# Designing a minibinder against an antitoxin's helical face

A surface that mixes greasy and charged side chains poses a double problem: a binder must shield the hydrocarbon from water without burying charges that have no partner. The target here, an antitoxin Xre/MbcA/ParS-like toxin-binding domain-containing protein from Gammaproteobacteria, offered such a surface, built mostly from helices. Every structure and outcome described here was computed, and none was measured.

Target sequence: MKSEIDIEVAKKLFHKIASEWSLTAAEINALLGGTGDIDDRQLTEEDILKISTIAGIYGALQTLFVDESQWRGWVRKPNSDWNGLSALDVMISGKLEDIQKVRNYLSAWGEQHNL

Starting minibinder, 94 residues: DEEDEEEEIRRRRRVLRRLIRRLRRLLRRFRRQGGRGINLEEVRREIEEILRAFREVFGPFAIVFRIYFHAARGNPQEIIRVLVLLFEIALESL

Co-folded model of the target and the binder:
């Protein structure tokens, strides 16, 4: 049974991460599939999965990088493993599988460095 | 009534503050140079106890628990950082 606090937590979590990554309004909308302002609509189950995956990316970055400039800026850095696209470029398709691709990339990276 | 609701909110805040303190203590153990001497199984058990305590107060369907389930895949430090974030937001939302 969902409560009012449950809905508020998910929205606040997303906005906090978006702010930390300095995302534009257009990028924020694109991450969730371009379906309008998150504050003006109900969250679907898929929205919750996307937000949860993004939270995992956020947590992984803070574990993998000690320097604030490194983890704060990583989502915009061109990545040769994605032919020069950034993680953000991959994620703004708004598809859950693309966001999960970034999450899985960071997990594999952590395993290689024994973290 | 209003008094009962206010008392319940205060109780939930106290629980969240306590759980956040436990998580931050665990995180400080990783901040020490090298992180040597950390028993990862002991840390995982503490995390499980913290999640159980949260569930007892906020229920199995709390969005925090669902976000945690899908977010946390990695090492204990990553898990602790995600949980601190989630619990602080939950505290702010009460």
């Amino acid at each position: 049974m969902k409560s009012e606090i449950d809905i508020e937590v998910a929205k606040k979590l997303f906005h906090k991460i978006a702010s930390e990554w300095s995302l534009t309004a257009a990028e924020i909308n694109a991450l969730l599939g371009g379906t309008g302002d998150i504050d003006d609509r109900q969250l679907t189950e898929e929205d919750i999965l996307k937000i949860s995956t993004i939270a995992g990316i956020y947590g992984a970055l803070q574990t993998l990088f000690v320097d604030e400039s490194q983890w704060r800026g990583w989502v915009r850095k061109p990545n040769s493993d994605w032919n020069g696209l950034s993680a953000l470029d991959v994620m703004i398709s708004g598809k859950l599988e693309d966001i999960q691709k970034v999450r899985n990339y960071l997990s594999a990276w952590g395993e290689q460095h024994n973290l | 009534d209003e008094e009962d609701e206010e008392e319940e909110i205060r109780r939930r805040r106290r629980v969240l503050r306590r759980l956040i303190r436990r998580l931050r203590r665990l995180l400080r153990r990783f901040r020490r140079q090298g992180g040597r001497g950390i028993n990862l199984e002991e840390v995982r058990r503490e995390i499980e106890e913290i999640l159980r305590a949260f569930r007892e107060v906020f229920g199995p369907f709390a969005i925090v628990f669902r976000i945690y389930f899908h977010a946390a895949r990695g090492n204990p430090q990553e898990i602790i950082r995600v949980l601190v974030l989630l619990f602080e937001i939950a505290l702010e939302s009460l």

Each round mutated the parent sequence, meaning the best binder up to that point.

## A binder loop and helices 3 and 4

Round 1 made N39A in a binder loop, where the asparagine had no lasting contact with the target. The variant scored level with the parent sequence and was dropped. Alanine made no contact either, suggesting that this side chain mattered little.

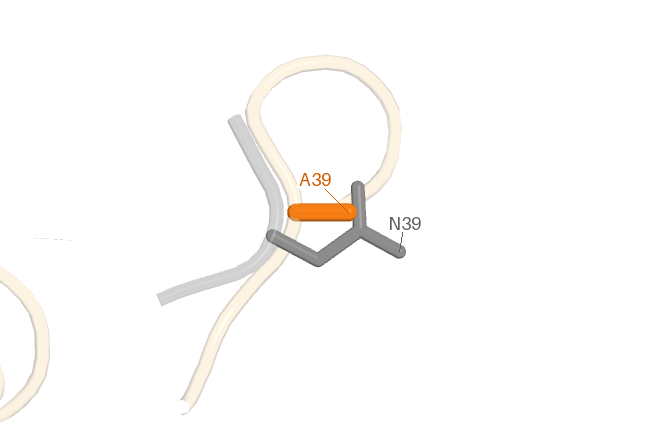
N39A, with no target residue near enough to draw; close-ups show the old side chain in gray, the new in orange and target residues in blue. Here and below, any dashes link polar atoms that lie close in one sampled model; some don't hold up in repeat predictions, and the text doesn't count them.

In round 2, G74R replaced a helix 3 glycine that had no steady partner on the target. It scored above the parent sequence and was kept. The arginine found no steady partner either, though binder R81 now touched target T63. The contacts explained little; replacing a flexible glycine may have steadied the helix.

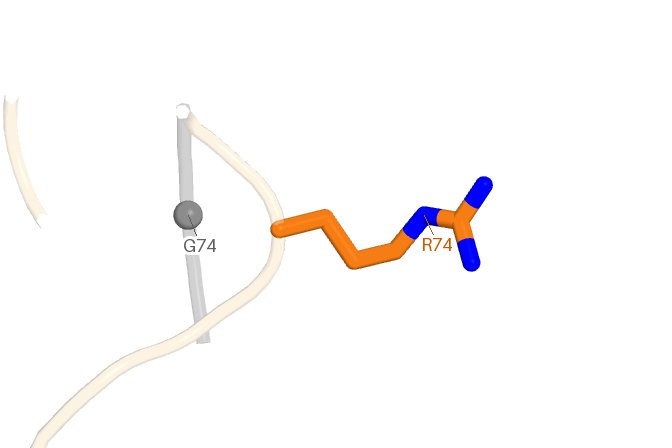
G74R, with no target residue close enough to show.

Round 3 combined A62I, I67L, Q77L and E78Y. In helix 3, A62 had grazed target D6, and I67 had rested on target A10, L13 and S52. In helix 4, Q77 had touched target T63, while E78 had met target A60 and formed a salt bridge with R103. The set scored above the parent sequence and replaced it.

The binder shifted on the target. I62 packed against target I48 and made a backbone hydrogen bond with D6, L67 moved onto target A55, and L77 made a backbone hydrogen bond with target T63. Y78 covered target A60, T63 and L64, while binder F30 and F61 also gained contacts. Added nonpolar packing plausibly outweighed the lost salt bridge, but no single mutation could be credited.

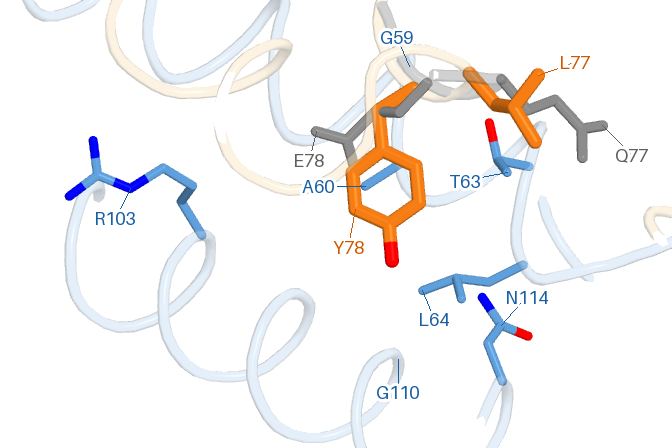
E78Y and Q77L beside target A60, T63, L64 and R103.

## The helical face and its borders

Round 4 tried F61L, R74F and L86F. Binder F61 had lain across target I5, D6 and V9; R74, in the new pose, had paired with target E111; and L86 had touched target V9. This variant scored below the parent sequence and was discarded. L61 reached only target D6, F74 lay against target R103 and S107, and F86 stayed on target V9. Losing the salt bridge and some of the loop's packing may both have cost it.

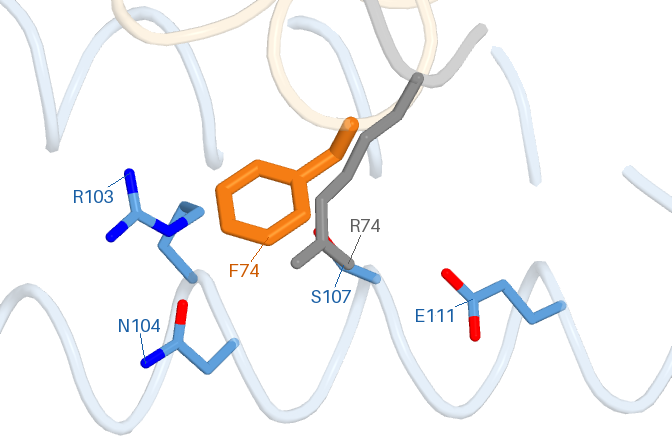
R74F near target R103, N104, S107 and E111.

Round 5 brought F69G, A71S and R81I. Of the original residues, only R81 had a steady contact, with target Q62. The result was a tie, and the parent sequence stayed. I81 still touched target Q62, while G69 and S71 engaged nothing, so the charge at 81 appeared dispensable.

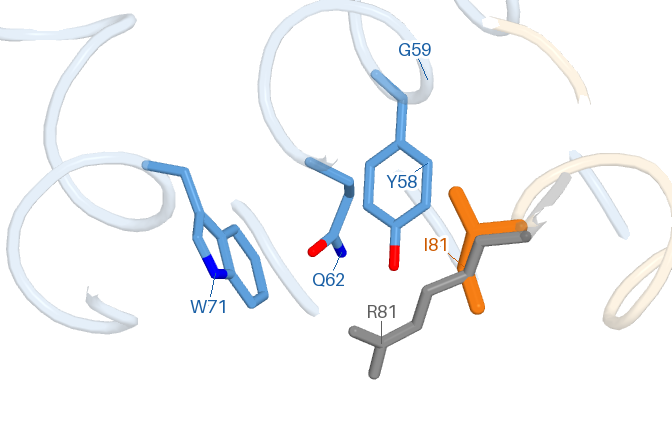
R81I beside target Y58, G59, Q62 and W71.

R12L, I63F, R81N and V82Y made up round 6. Binder R12 had been clear of the target, I63 had nestled against target A10, I51 and S52, R81 against target Q62, and V82 against target A55 and Y58. The variant scored far below the parent sequence and was rejected. In a shifted pose, F63 had no steady contact, Y82 retained only target A55, N81 hydrogen-bonded to target T63, and L12 remained unengaged. Binder I62 and L67 lost their contacts too. The rings were probably too bulky for places fitted by compact side chains, although neither was tested alone.

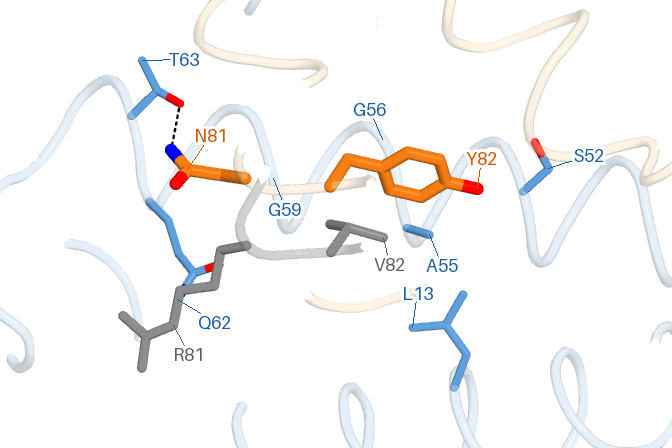
V82Y and R81N facing target A55, G56, G59, Q62 and T63.

Round 7 introduced L67G, L85I, L86I and A90S. Binder L67 had covered target A55, L85 had met target L13 and K16, L86 had touched target V9, and A90 had brushed target I5 and V9. These mutations scored far below the parent sequence and were not kept. Both isoleucines preserved and extended the packing, and S90 still grazed target V9, but G67 touched nothing. The pose moved and binder I62 lost its hold. Glycine was the likeliest cause, since it removed a packing side chain and tends to loosen helices.

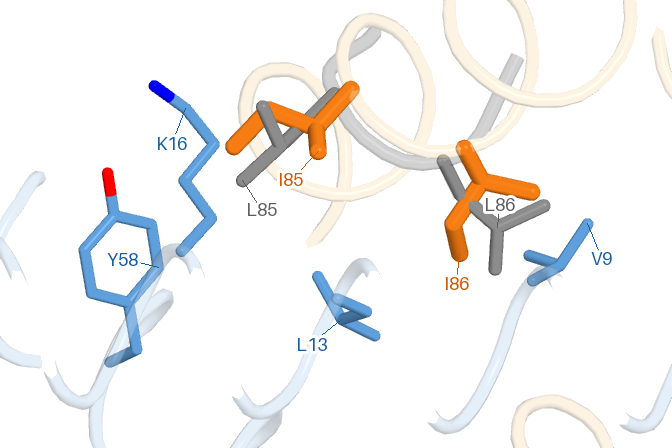
L85I and L86I against target V9, L13, K16 and Y58.

In round 8 the mutations were L67H, R74H, R81L and I89W. The old residues had met, respectively, target A55, E111, Q62 and the patch formed by V9, K12 and L13. The score fell far below that of the parent sequence, which was retained. No reliable placement on the target emerged, so there were no contacts to interpret. A polar ring at 67, a lost charge at 74 and crowding at 89 were all possible causes.

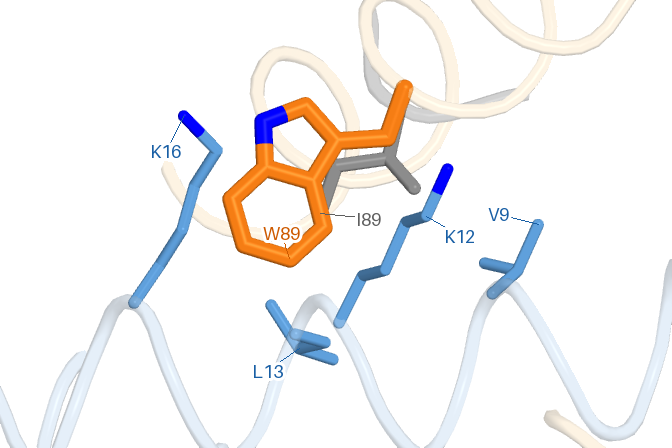
I89W, with the variant overlaid on the earlier design's pose, near target V9, K12, L13 and K16.

## The target's first helix and the rim at Q62

Round 9 grouped R12I, F61L, I62R and I89V. Binder R12 had no partner, F61 had covered target I5, D6 and V9, I62 had met target D6 and I48, and I89 had lain on target V9, K12 and L13. The variant scored about even with the parent sequence and was set aside. R62 kept the earlier contacts and added salt bridges to target D6 and E45. L61 lost target I5, V89 exchanged target L13 for K16, and I12 touched nothing. The new ion pairs may have merely repaid the cost of shedding water, or offset the lost packing.

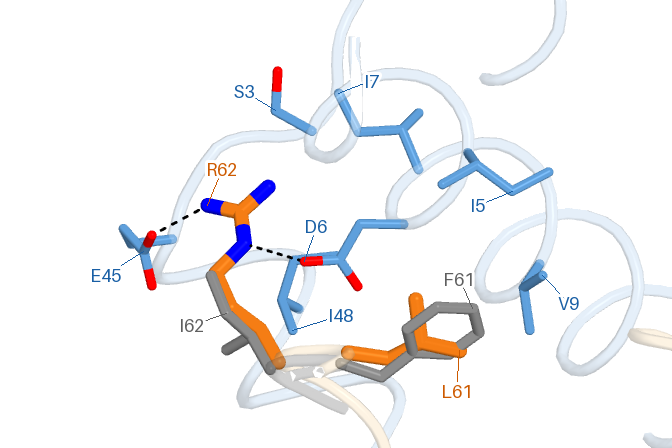
I62R and F61L near target I5, D6, V9, E45 and I48.

Round 10 tested R81I alone, replacing the arginine that leaned on target Q62. Its score matched the parent sequence, which stood. I81 touched target Q62 and Y58, but binder V82 lost Y58, so packing seemed to have been only redistributed.

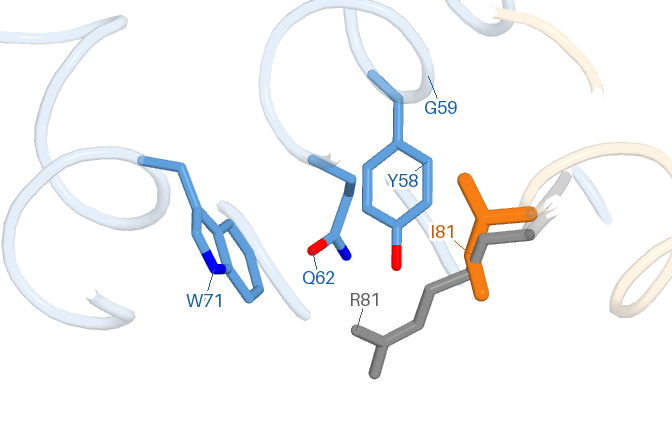
R81I next to target Y58 and Q62.

F69G, in round 11, removed a helix 3 ring with no steady target contact. It too scored level and was not adopted. G69 made no contact, and helix 3 apparently tolerated glycine at this spot.

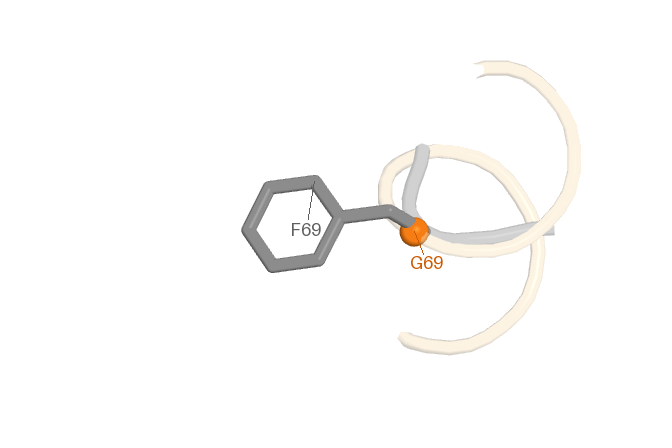
F69G, with no target residue in drawing range.

Round 12 joined R66T, R81F and S93W, whose original side chains had touched target L49, Q62 and I5, respectively. They scored on a par with the parent sequence and were left behind. T66 kept target L49 and hydrogen-bonded to S52, F81 added target Y58 as binder V82 lost it, and W93 extended to target E8. These positions seemed to have room for varied side chains without clearly rewarding them.

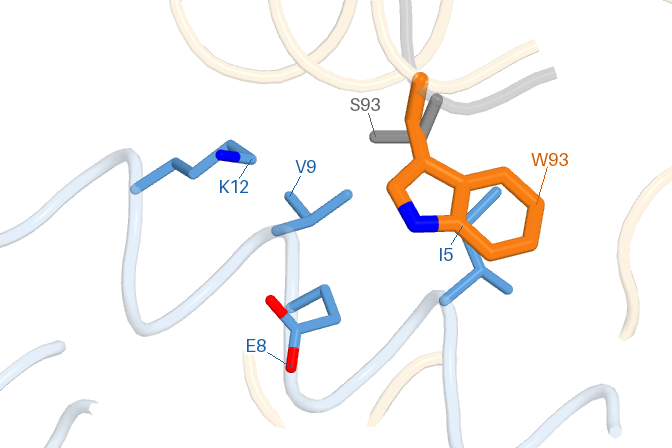
S93W beside target I5, E8, V9 and K12.

Round 13 made F65Y at a helix 3 position that did not engage the target. The score was essentially unchanged, and so the parent sequence remained. The added hydroxyl found no target partner, which probably explained the tie.

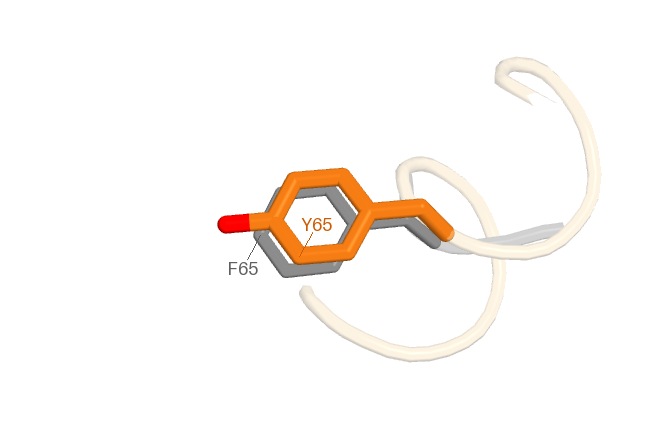
F65Y, with no target residue near enough to appear.

## The R103 side, helix 4 and the periphery

Round 14 applied H70D, I89V and S93V. Binder H70 had packed against and hydrogen-bonded to target R103, I89 had covered target V9, K12 and L13, and S93 had touched target I5. Scoring above the parent sequence, this variant took its place.

D70 formed a salt bridge with target R103, V89 met target V9, K12 and K16, and V93 spread over target I5, E8 and V9. Binder V82 gained target G59, L86 gained target L13, and E92 paired with target K16. Better charge matching and a closer seat for helix 4 were both plausible reasons. I89V had also been part of the tie in round 9, hinting that it needed its companions or contributed little.

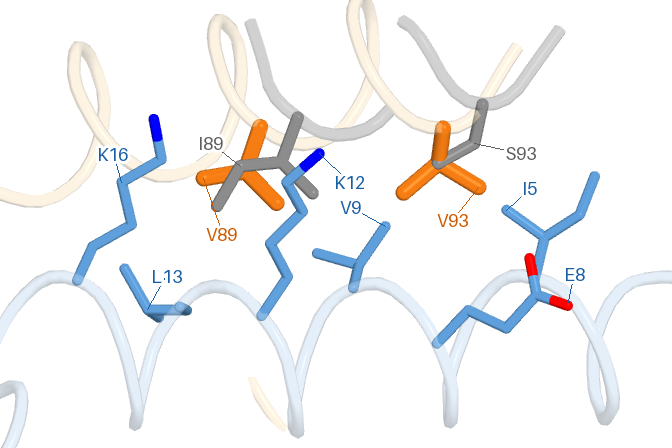
I89V and S93V along target I5, E8, V9, K12, L13 and K16.

Round 15 repeated R81I on the new parent sequence, where R81 still touched target Q62. The two scored alike, and arginine stayed. I81 held the same contact while others rearranged slightly, again suggesting a permissive position.

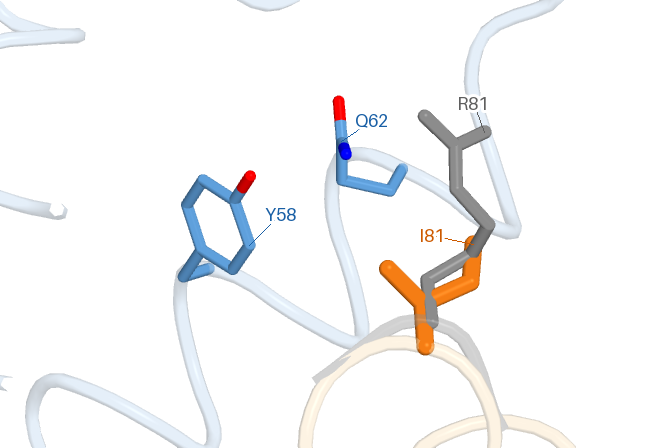
R81I alongside target Y58 and Q62.

In round 16, R31V altered a helix 1 residue with no steady target contact. It scored neither clearly above nor below the parent sequence and was dropped. V31 also stayed clear, and neighbouring F30 lost target T63, apparently at little cost.

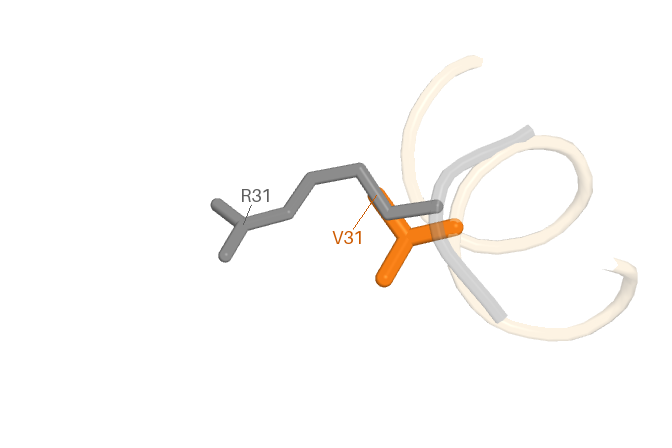
R31V, with no target residue close enough to draw.

Round 17 combined G59A, F69G and A71S. The binder's loop residue G59 and its F69 had no steady contacts, while A71 had just reached target R103. The variant scored far below the parent sequence and was discarded. A59 touched target K2, G69 and S71 touched nothing, and binder Y78, V82 and L86 each lost a contact. Because F69G and A71S had been tolerated in round 5, suspicion fell on G59A, which may have restricted a turn that needed glycine. The parent sequence had changed since then, however, so this remained an inference.

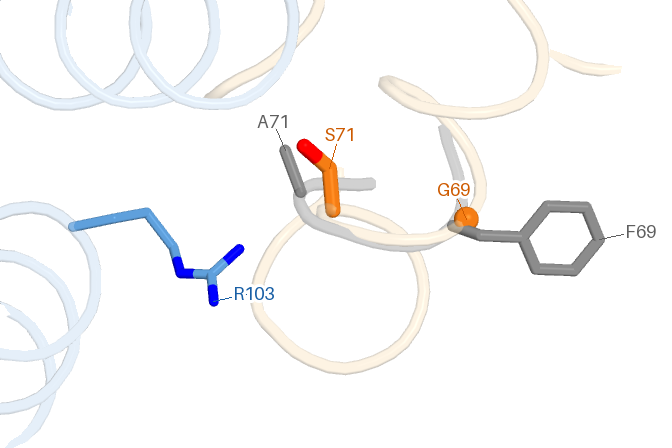
A71S and F69G, with target R103.

## The complex and its interface

The best design came from round 14 and carried A62I, I67L, H70D, G74R, Q77L, E78Y, I89V and S93V. It scored far above the starting design, with a confidently predicted interface.

Final sequence: DEEDEEEEIRRRRRVLRRLIRRLRRLLRRFRRQGGRGINLEEVRREIEEILRAFREVFGPFIIVFRLYFDAARRNPLYIIRVLVLLFEVALEVL

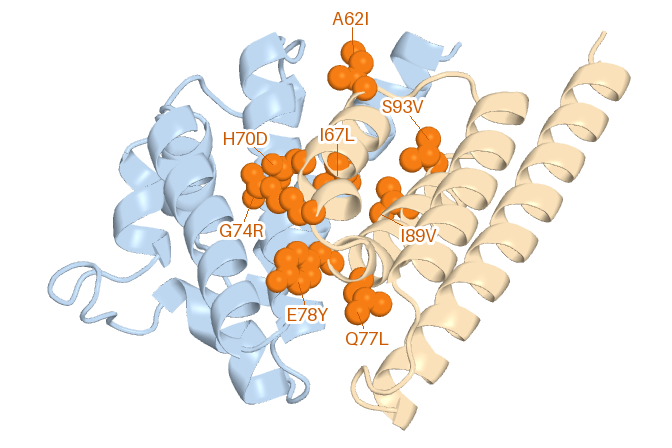
The whole final complex, with the target in pale blue, the binder in pale orange and side chains that differ from the start as orange spheres.

The predictions favored compact aliphatic side chains at the centre: binder I63 on target A10 and S52, L67 on target A55, and V82 on target A55, Y58 and G59. Binder L85, L86, V89 and V93 continued that surface along the target's first helix, from I5 to K16. Rings suited the flanks, with F61 over target I5, D6 and V9, and Y78 over target A60, T63, L64 and L115.

Polar residues were favored at the edges, with binder D70 against target R103, E92 against target K12 and K16, and R74 hydrogen-bonded to target S107. Binder positions 39, 65 and 81 appeared tolerant of the changes tried. The predictions argued against rings at 63 and 82, glycine or histidine at 67, tryptophan at 89, and replacing the binder's R74 or G59, though each warning came from mutations made together.